Client: Which surface does this minibinder cover? The target is a secreted protein from Bauldia, possibly a single domain of it.

Target: MMMRKLVSSVALLVMTAPAFAAEPFEGSWAYDCSIPAGDLVPTVIKDGKIVYYESECDIGSVTPVGTAGQAWKVTASCAGEGETWDRNMMLAVEVGNEGEPVQLIEVDLDAGYVVANRRCGD

Starting binder: MKKLYDKYTFENFLELMEEIVEINPDMKDALIRAMFALAAIWRDDPEFLFENLEEVYEAGKKNQ

The predicted pose of the binder on its target:
């Protein structure tokens, strides 16, 4: 009586992610995300850029603050309406009960101005 | 840069926010909405929070 044992190979697929995960401050942000899409003009942070209604900034440096992963010191080079300027700012993200980003705080350290925006759906 | 506080207590954080609103009342709504996020930064790195909020204050004074 010949018994053949089949050896099951368990292949552990190690999925290497691309080099970068999205930062928590990336996304679409607005004061009121319920405004109809044709009228909504969100701030969009993606691909190293911050896009506003009539201006756009290229992010230069991003320095994490503290250990919670919810705040960053940011520099950027901006252009709009025929002008250019530099920005020095802090970004902070408020997370919800499941750790999802729910609000972005932008602090403009040069103008002395704070904006708080909700995370909109994509 | 002018240092306003030598102790980074929660009471001084609230006072600093009130000073910022006094300089620029138009920021009151934004700072109220930001309270939980700013308080979380205060708990994690109070010196950083104060340095940045004092910079907001000084920039606001400069623009008066």
């Amino acid at each position: 009586m010949m018994m053949r044992k089949l050896v099951s190979s368990v292949a552990l697929l190690v999925m290497t992610a691309p080099a970068f995960a999205a930062e928590p401050f990336e996304g679409s942000w607005a004061y009121d995300c319920s405004i109809p899409a044709g009228d909504l003009v969100p701030t969009v942070i993606k691909d190293g850029k911050i896009v506003y209604y009539e201006s756009e900034c290229d992010i230069g440096s991003v320095t994490p603050v503290g250990t919670a992963g919810q705040a960053w010191k940011v520099t950027a080079s901006c252009a709009g309406e025929g002008e250019t300027w530099d920005r020095n700012m802090m970004l902070a993200v408020e997370v919800g009960n499941e750790g999802e980003p729910v609000q972005l705080i932008e602090v403009d350290l040069d103008a002395g101005y704070v904006v708080a925006n909700r995370r909109c759906g994509d | 840069m002018k240092k306003l506080y030598d102790k980074y207590t929660f009471e001084n954080f609230l006072e600093l926010m009130e000073e910022i609103v006094e300089i620029n009342p138009d920021m009151k709504d934004a700072l109220i909405r930001a309270m939980f996020a700013l308080a979380a930064i205060w708990r994690d790195d109070p010196e950083f929070l104060f340095e940045n909020l004092e910079e907001v204050y000084e920039a606001g004074k400069k623009n008066q």

Consultant: Its second and third helices lie across the target's strands, covering a hydrophobic patch around Met90, Ile105 and Val114 and reaching the loops nearby. Every structure and outcome here is computed rather than measured.

Client: Suppose the starting binder acquires Ala34→Ile and Glu55→Asp. Which way would binding move?

Consultant: Downward, by prediction. Binder Ala34 rests on target Ile105, and Glu55 on target Leu109. A branched isoleucine may crowd one contact and a shorter aspartate miss the other, but the variant has no reliable placement to show it.

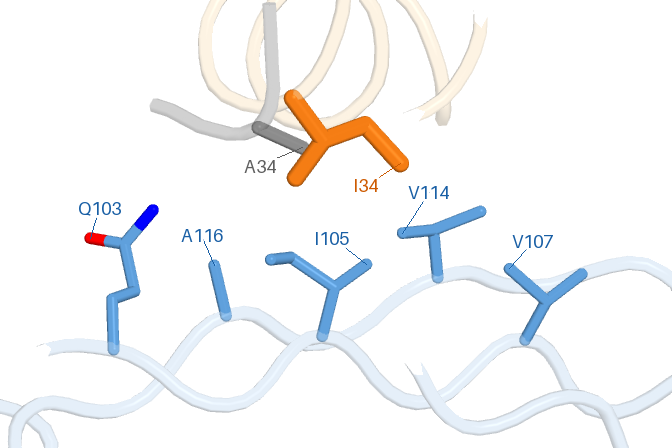
Ala34→Ile, with the old side chain gray, the new one orange and target residues, including Ile105 and Val114, blue. The close-ups each come from a single predicted structure, whose polar contacts are dashed; the text follows the consensus of the predictions, so the two can differ.

Client: I'm tempted to skip Arg33→Phe with Ala34→Leu. Would I miss a better binder?

Consultant: No, predicted binding declines. Binder Arg33 hydrogen-bonds to the backbone of target Tyr31 and Ala116, which a phenyl ring cannot do. The new arrangement is uncertain, and either edit could be responsible.

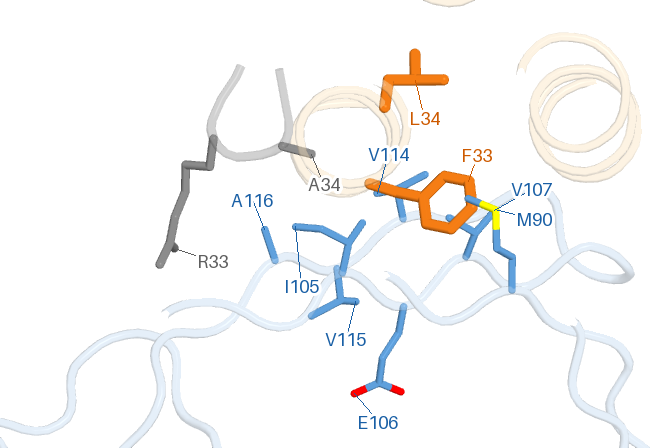
Arg33→Phe and Ala34→Leu, overlaid on the earlier pose near target Ile105, Val114 and Ala116.

Client: Is Ala34→Gln with Asn63→Ser stronger or weaker than the start?

Consultant: Weaker in the model, with no dependable pose. Glutamine brings polar bulk toward target Ile105, while serine may be too short to keep Asn63's hydrogen bond to the backbone of target Ala111.

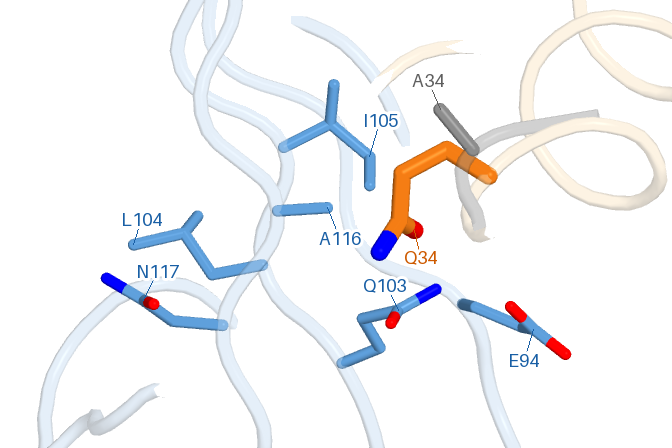
Ala34→Gln, overlaid on the earlier pose near target Gln103 and Ile105.

Client: Does Arg33→Leu with Asp44→Pro compromise binding?

Consultant: Yes, it is predicted to, so the start remains the current lead. Binder Asp44 hydrogen-bonds to the target loop at Thr67 and Ala68. Both edits remove hydrogen-bonding side chains, and proline may also distort the helix, though the resulting geometry is unresolved.

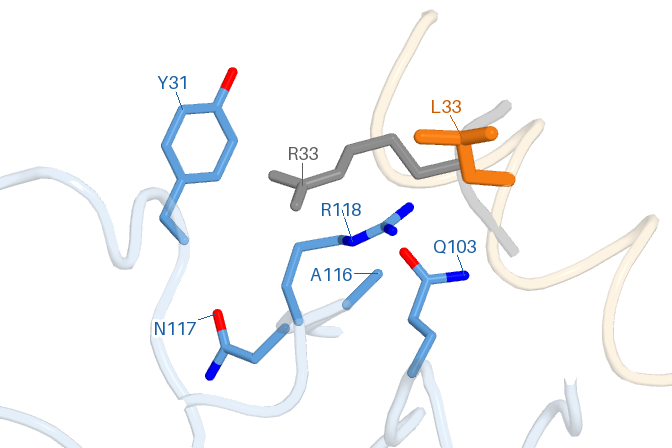
Arg33→Leu, overlaid on the earlier pose near target Tyr31 and Ala116.

Client: If the current lead acquires Ala30→Asn, where does binding go?

Consultant: Sharply upward, the prediction says. Alanine touches only target Val114. Asparagine keeps that contact, reaches Val115 and hydrogen-bonds to the backbone of Ala116. An amide suits exposed strand backbone, which probably explains the gain. Asn30 is carried forward.

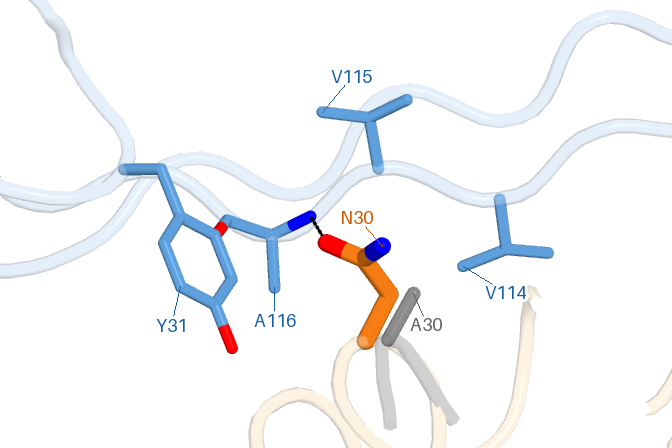
Ala30→Asn beside target Val114, Val115 and Ala116.

Client: Would dropping Ala59→Tyr mean missing an improvement?

Consultant: No, expected binding falls steeply. Binder Ala59 just grazes the target loop from Leu109 to Gly112. There may be no room for a ring there, although the model cannot place this variant with confidence.

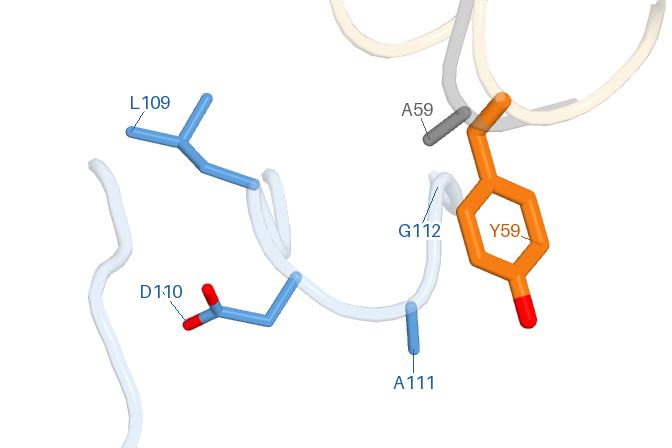
Ala59→Tyr beside target Leu109, Asp110, Ala111 and Gly112.

Client: Is Asn24→Met with Asp44→Thr stronger or weaker than the current lead?

Consultant: Far weaker, as computed. Binder Asn24 only brushes target Tyr113, whereas Asp44 bonds to both the side chain and backbone of target Thr67. Disturbing those bonds is a plausible cause, but paired edits and an uncertain pose leave it open.

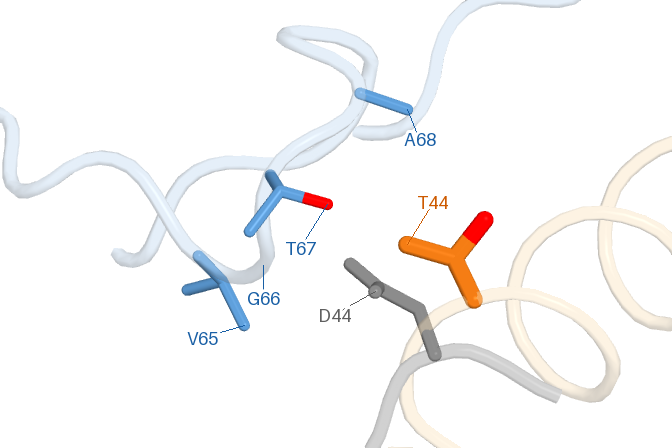
Asp44→Thr beside target Gly66, Thr67 and Ala68.

Client: Does Ala37→Asn compromise binding?

Consultant: Yes, severely in the prediction. Binder Ala37 sits against target Ile105, where a larger, polar group might shed water without finding a hydrogen-bond partner. No trustworthy structure emerges to check that.

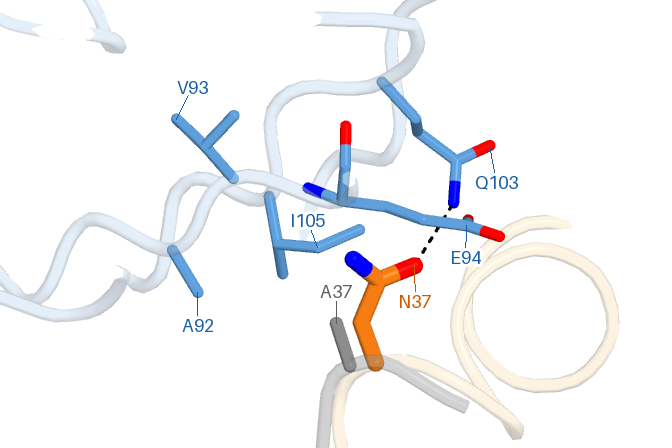
Ala37→Asn beside target Glu94 and Ile105.

Client: Which way would Val56→Trp move binding?

Consultant: A long way down, by prediction. Binder Val56 lies against target Gly112. Glycine lets a helix approach closely, so tryptophan could force the two apart, though its position is undetermined.

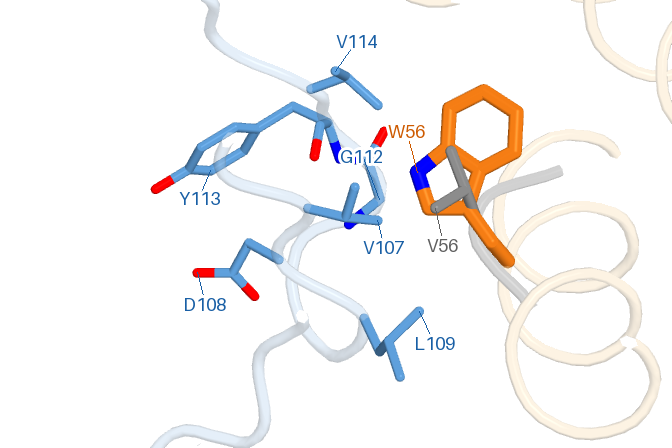
Val56→Trp beside target Leu109, Gly112 and Val114.

Client: If I leave out Phe48→Lys, do I lose a better binder?

Consultant: No, modelled binding is much poorer, without a settled pose. Binder Phe48 nestles among target Val65, Lys73 and Met90. Lysine gives up that broad nonpolar face and may be repelled by Lys73.

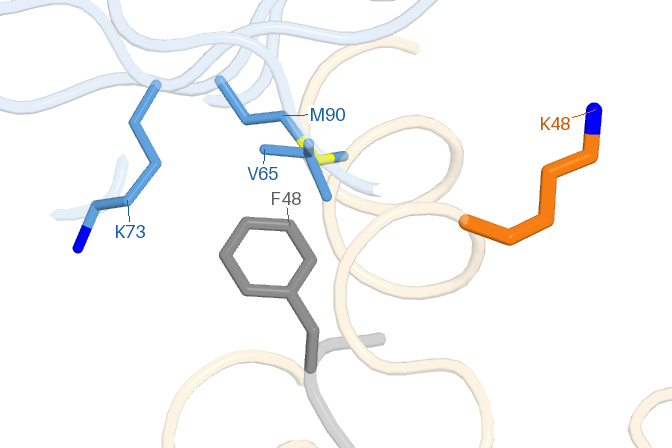
Phe48→Lys, overlaid on the earlier pose near target Val65, Lys73 and Met90.

Client: Is Phe36→Tyr with Asn52→Leu stronger or weaker?

Consultant: Much stronger, as predicted. Binder Tyr36 settles against target Glu94, which phenylalanine hardly reaches. Asn52 touches only target Leu109, while leucine also engages Met90 and Val107, a natural match for three hydrophobic side chains. This round cannot divide the credit, and both edits join Asn30 in the current lead.

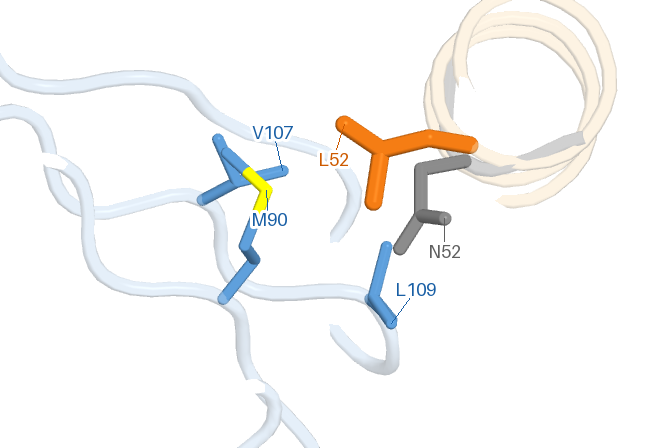
Asn52→Leu beside target Met90, Val107 and Leu109.

Client: Does Ala34→Leu alone compromise that lead?

Consultant: Yes, the computed loss is large. Leucine keeps target Ile105 and adds Val107 and Val114, but its neighbours pay. Binder Asn30's backbone partner switches from target Ala116 to Val114, Arg33 loses its bond to target Tyr31, and Leu31 leaves target Val114. The extra bulk seems to displace more valuable contacts than it makes.

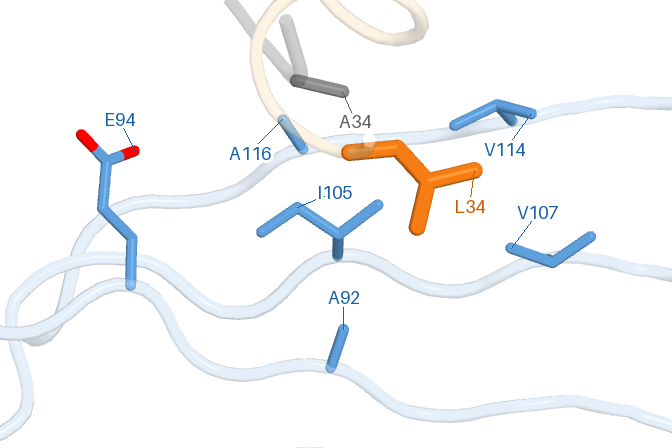
Ala34→Leu beside target Ile105, Val107 and Val114.

Client: Suppose the current lead takes Met27→Ile and Gly60→Glu. Where does binding move?

Consultant: Far downward in the model. Binder Met27 lies on target Tyr113 and Val114, and Gly60 skims target Ala111 and Gly112. Branching at one site or charged bulk at the other may fit poorly, but there is no firm pose to tell which.

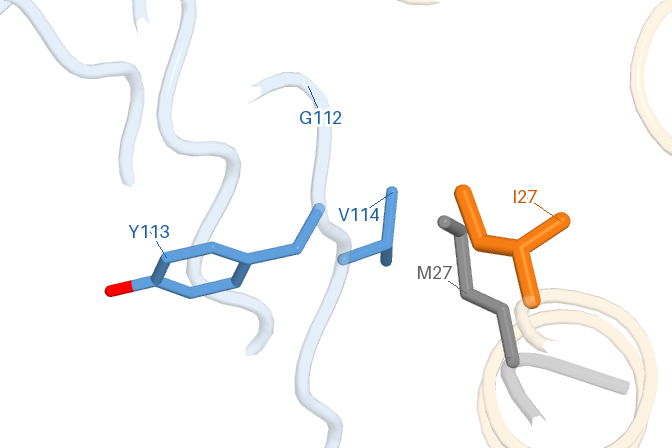
Met27→Ile beside target Gly112, Tyr113 and Val114.

Client: I'm tempted to drop Arg33→Phe as a single edit. Would I miss a gain?

Consultant: No, predicted binding drops heavily. The binder's backbone still bonds to target Gln103, but arginine's hydrogen bonds and packing with target Tyr31 and Ala116 disappear. These apparently outweigh any relief from removing a positive charge near target Arg118.

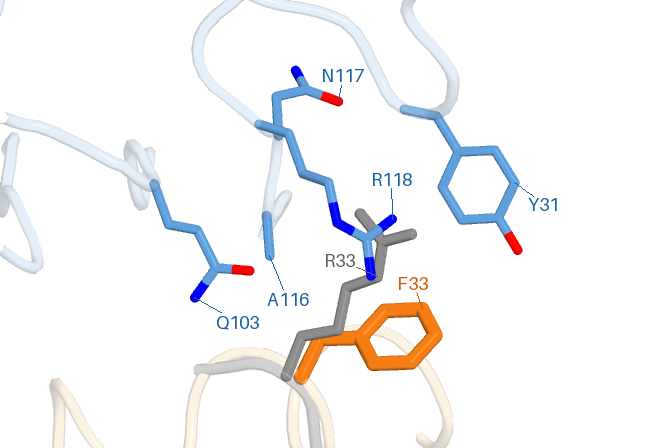
Arg33→Phe beside target Tyr31, Ala116 and Arg118.

Client: Is Arg33→Gln with Ala34→Asn stronger or weaker?

Consultant: Much weaker by prediction, and its placement is unclear. Glutamine can donate hydrogen bonds but lacks arginine's reach, while asparagine would bring a polar group up to target Ile105. Either could matter.

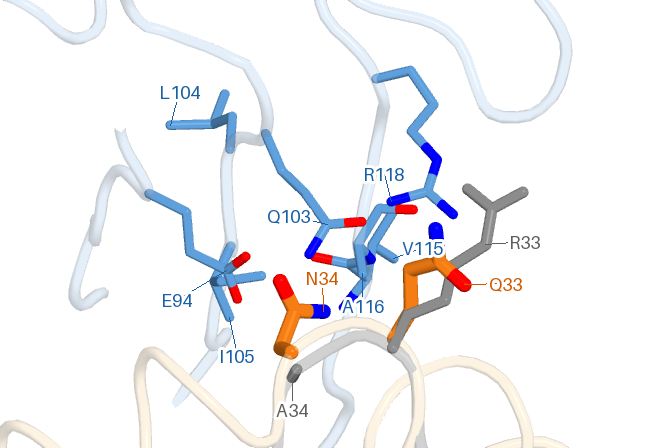
Arg33→Gln and Ala34→Asn, overlaid on the earlier pose near target Gln103, Ile105 and Ala116.

Client: Does Arg33→Tyr compromise binding?

Consultant: Yes, greatly, as modelled. Despite its hydroxyl, tyrosine replaces none of arginine's bonds and merely grazes target Gln103 and Ala116. Binder Asn30 and Leu31 also lose their packing against target Val114, and new contacts elsewhere seem not to compensate.

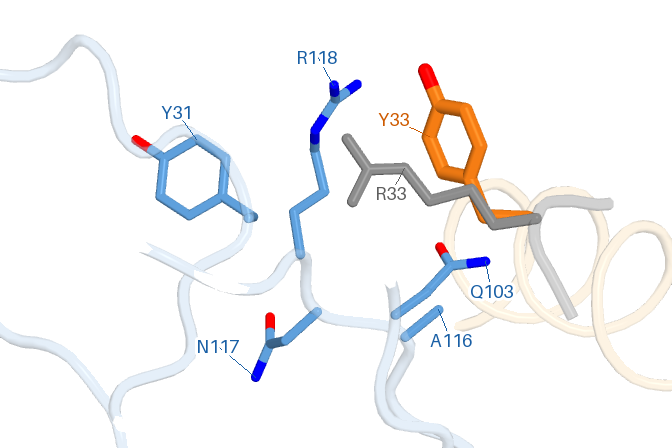
Arg33→Tyr beside target Tyr31, Gln103 and Ala116.

Client: Which direction would Asp44→Val take binding?

Consultant: Steeply downward, the prediction says. Aspartate holds target Thr67 through hydrogen bonds, whereas valine makes no lasting contact with the target. This loop appears to need a suitably placed hydrogen-bond acceptor.

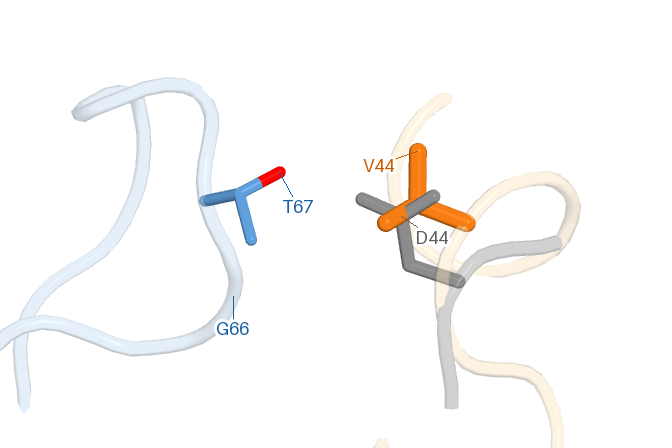
Asp44→Val beside target Gly66 and Thr67.

Client: Would skipping Ala34→Gly with Leu52→Asn cost me a better binder?

Consultant: No, expected binding is far lower. Glycine retains only a glancing contact with target Ile105 and may loosen the helix. Asparagine keeps target Met90 but loses Val107 and Leu109. Both edits thin the hydrophobic contact, so neither takes sole blame.

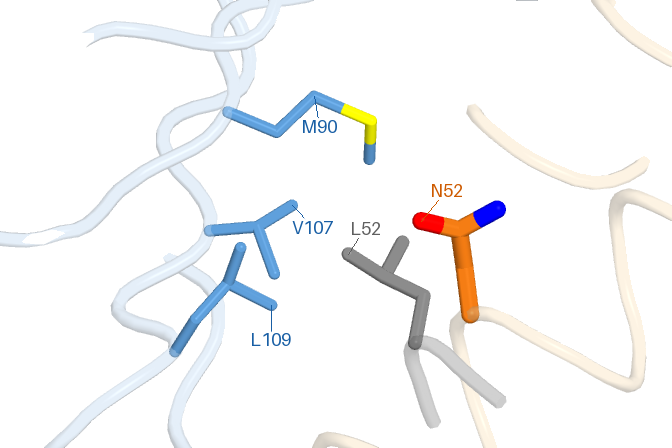
Leu52→Asn beside target Met90, Val107 and Leu109.

Client: Which design comes out best overall?

Consultant: The one carrying Ala30→Asn, Phe36→Tyr and Asn52→Leu. It is predicted to bind far better than the start, with a confidently modelled interface.

Its sequence: MKKLYDKYTFENFLELMEEIVEINPDMKDNLIRAMYALAAIWRDDPEFLFELLEEVYEAGKKNQ

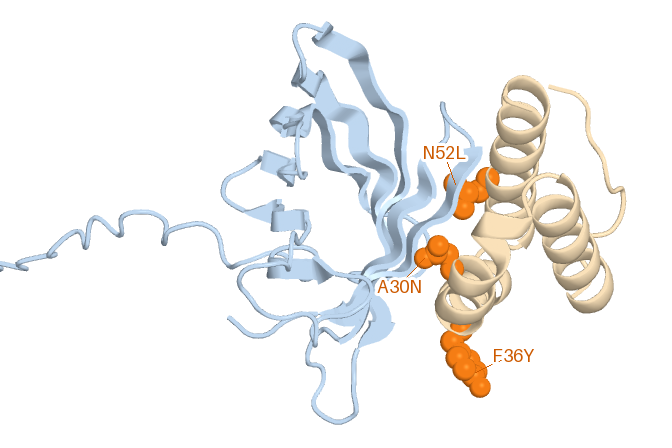
The final complex, with the target pale blue, the binder pale orange and the changed side chains Asn30, Tyr36 and Leu52 as orange spheres.

Client: So what does this target want from a binder?

Consultant: The predictions favor hydrophobic packing flanked by well-placed hydrogen bonds. On the binder's second helix, that means Asn30 and Arg33 bonding to target backbone at Ala116, Arg33 also reaching Tyr31, and Asp44 holding target Thr67. On the third, they favor nonpolar Phe48 and Leu52 around target Met90, though Leu52's gain comes together with Tyr36 against target Glu94.

They also favor keeping compact side chains where the binder approaches closely: Ala34, Ala37, Val56 and Ala59. Avoid enlarging those, putting a ring at 33, a nonpolar group at 44 or a positive charge at 48, and distrust added contacts that displace existing hydrogen bonds.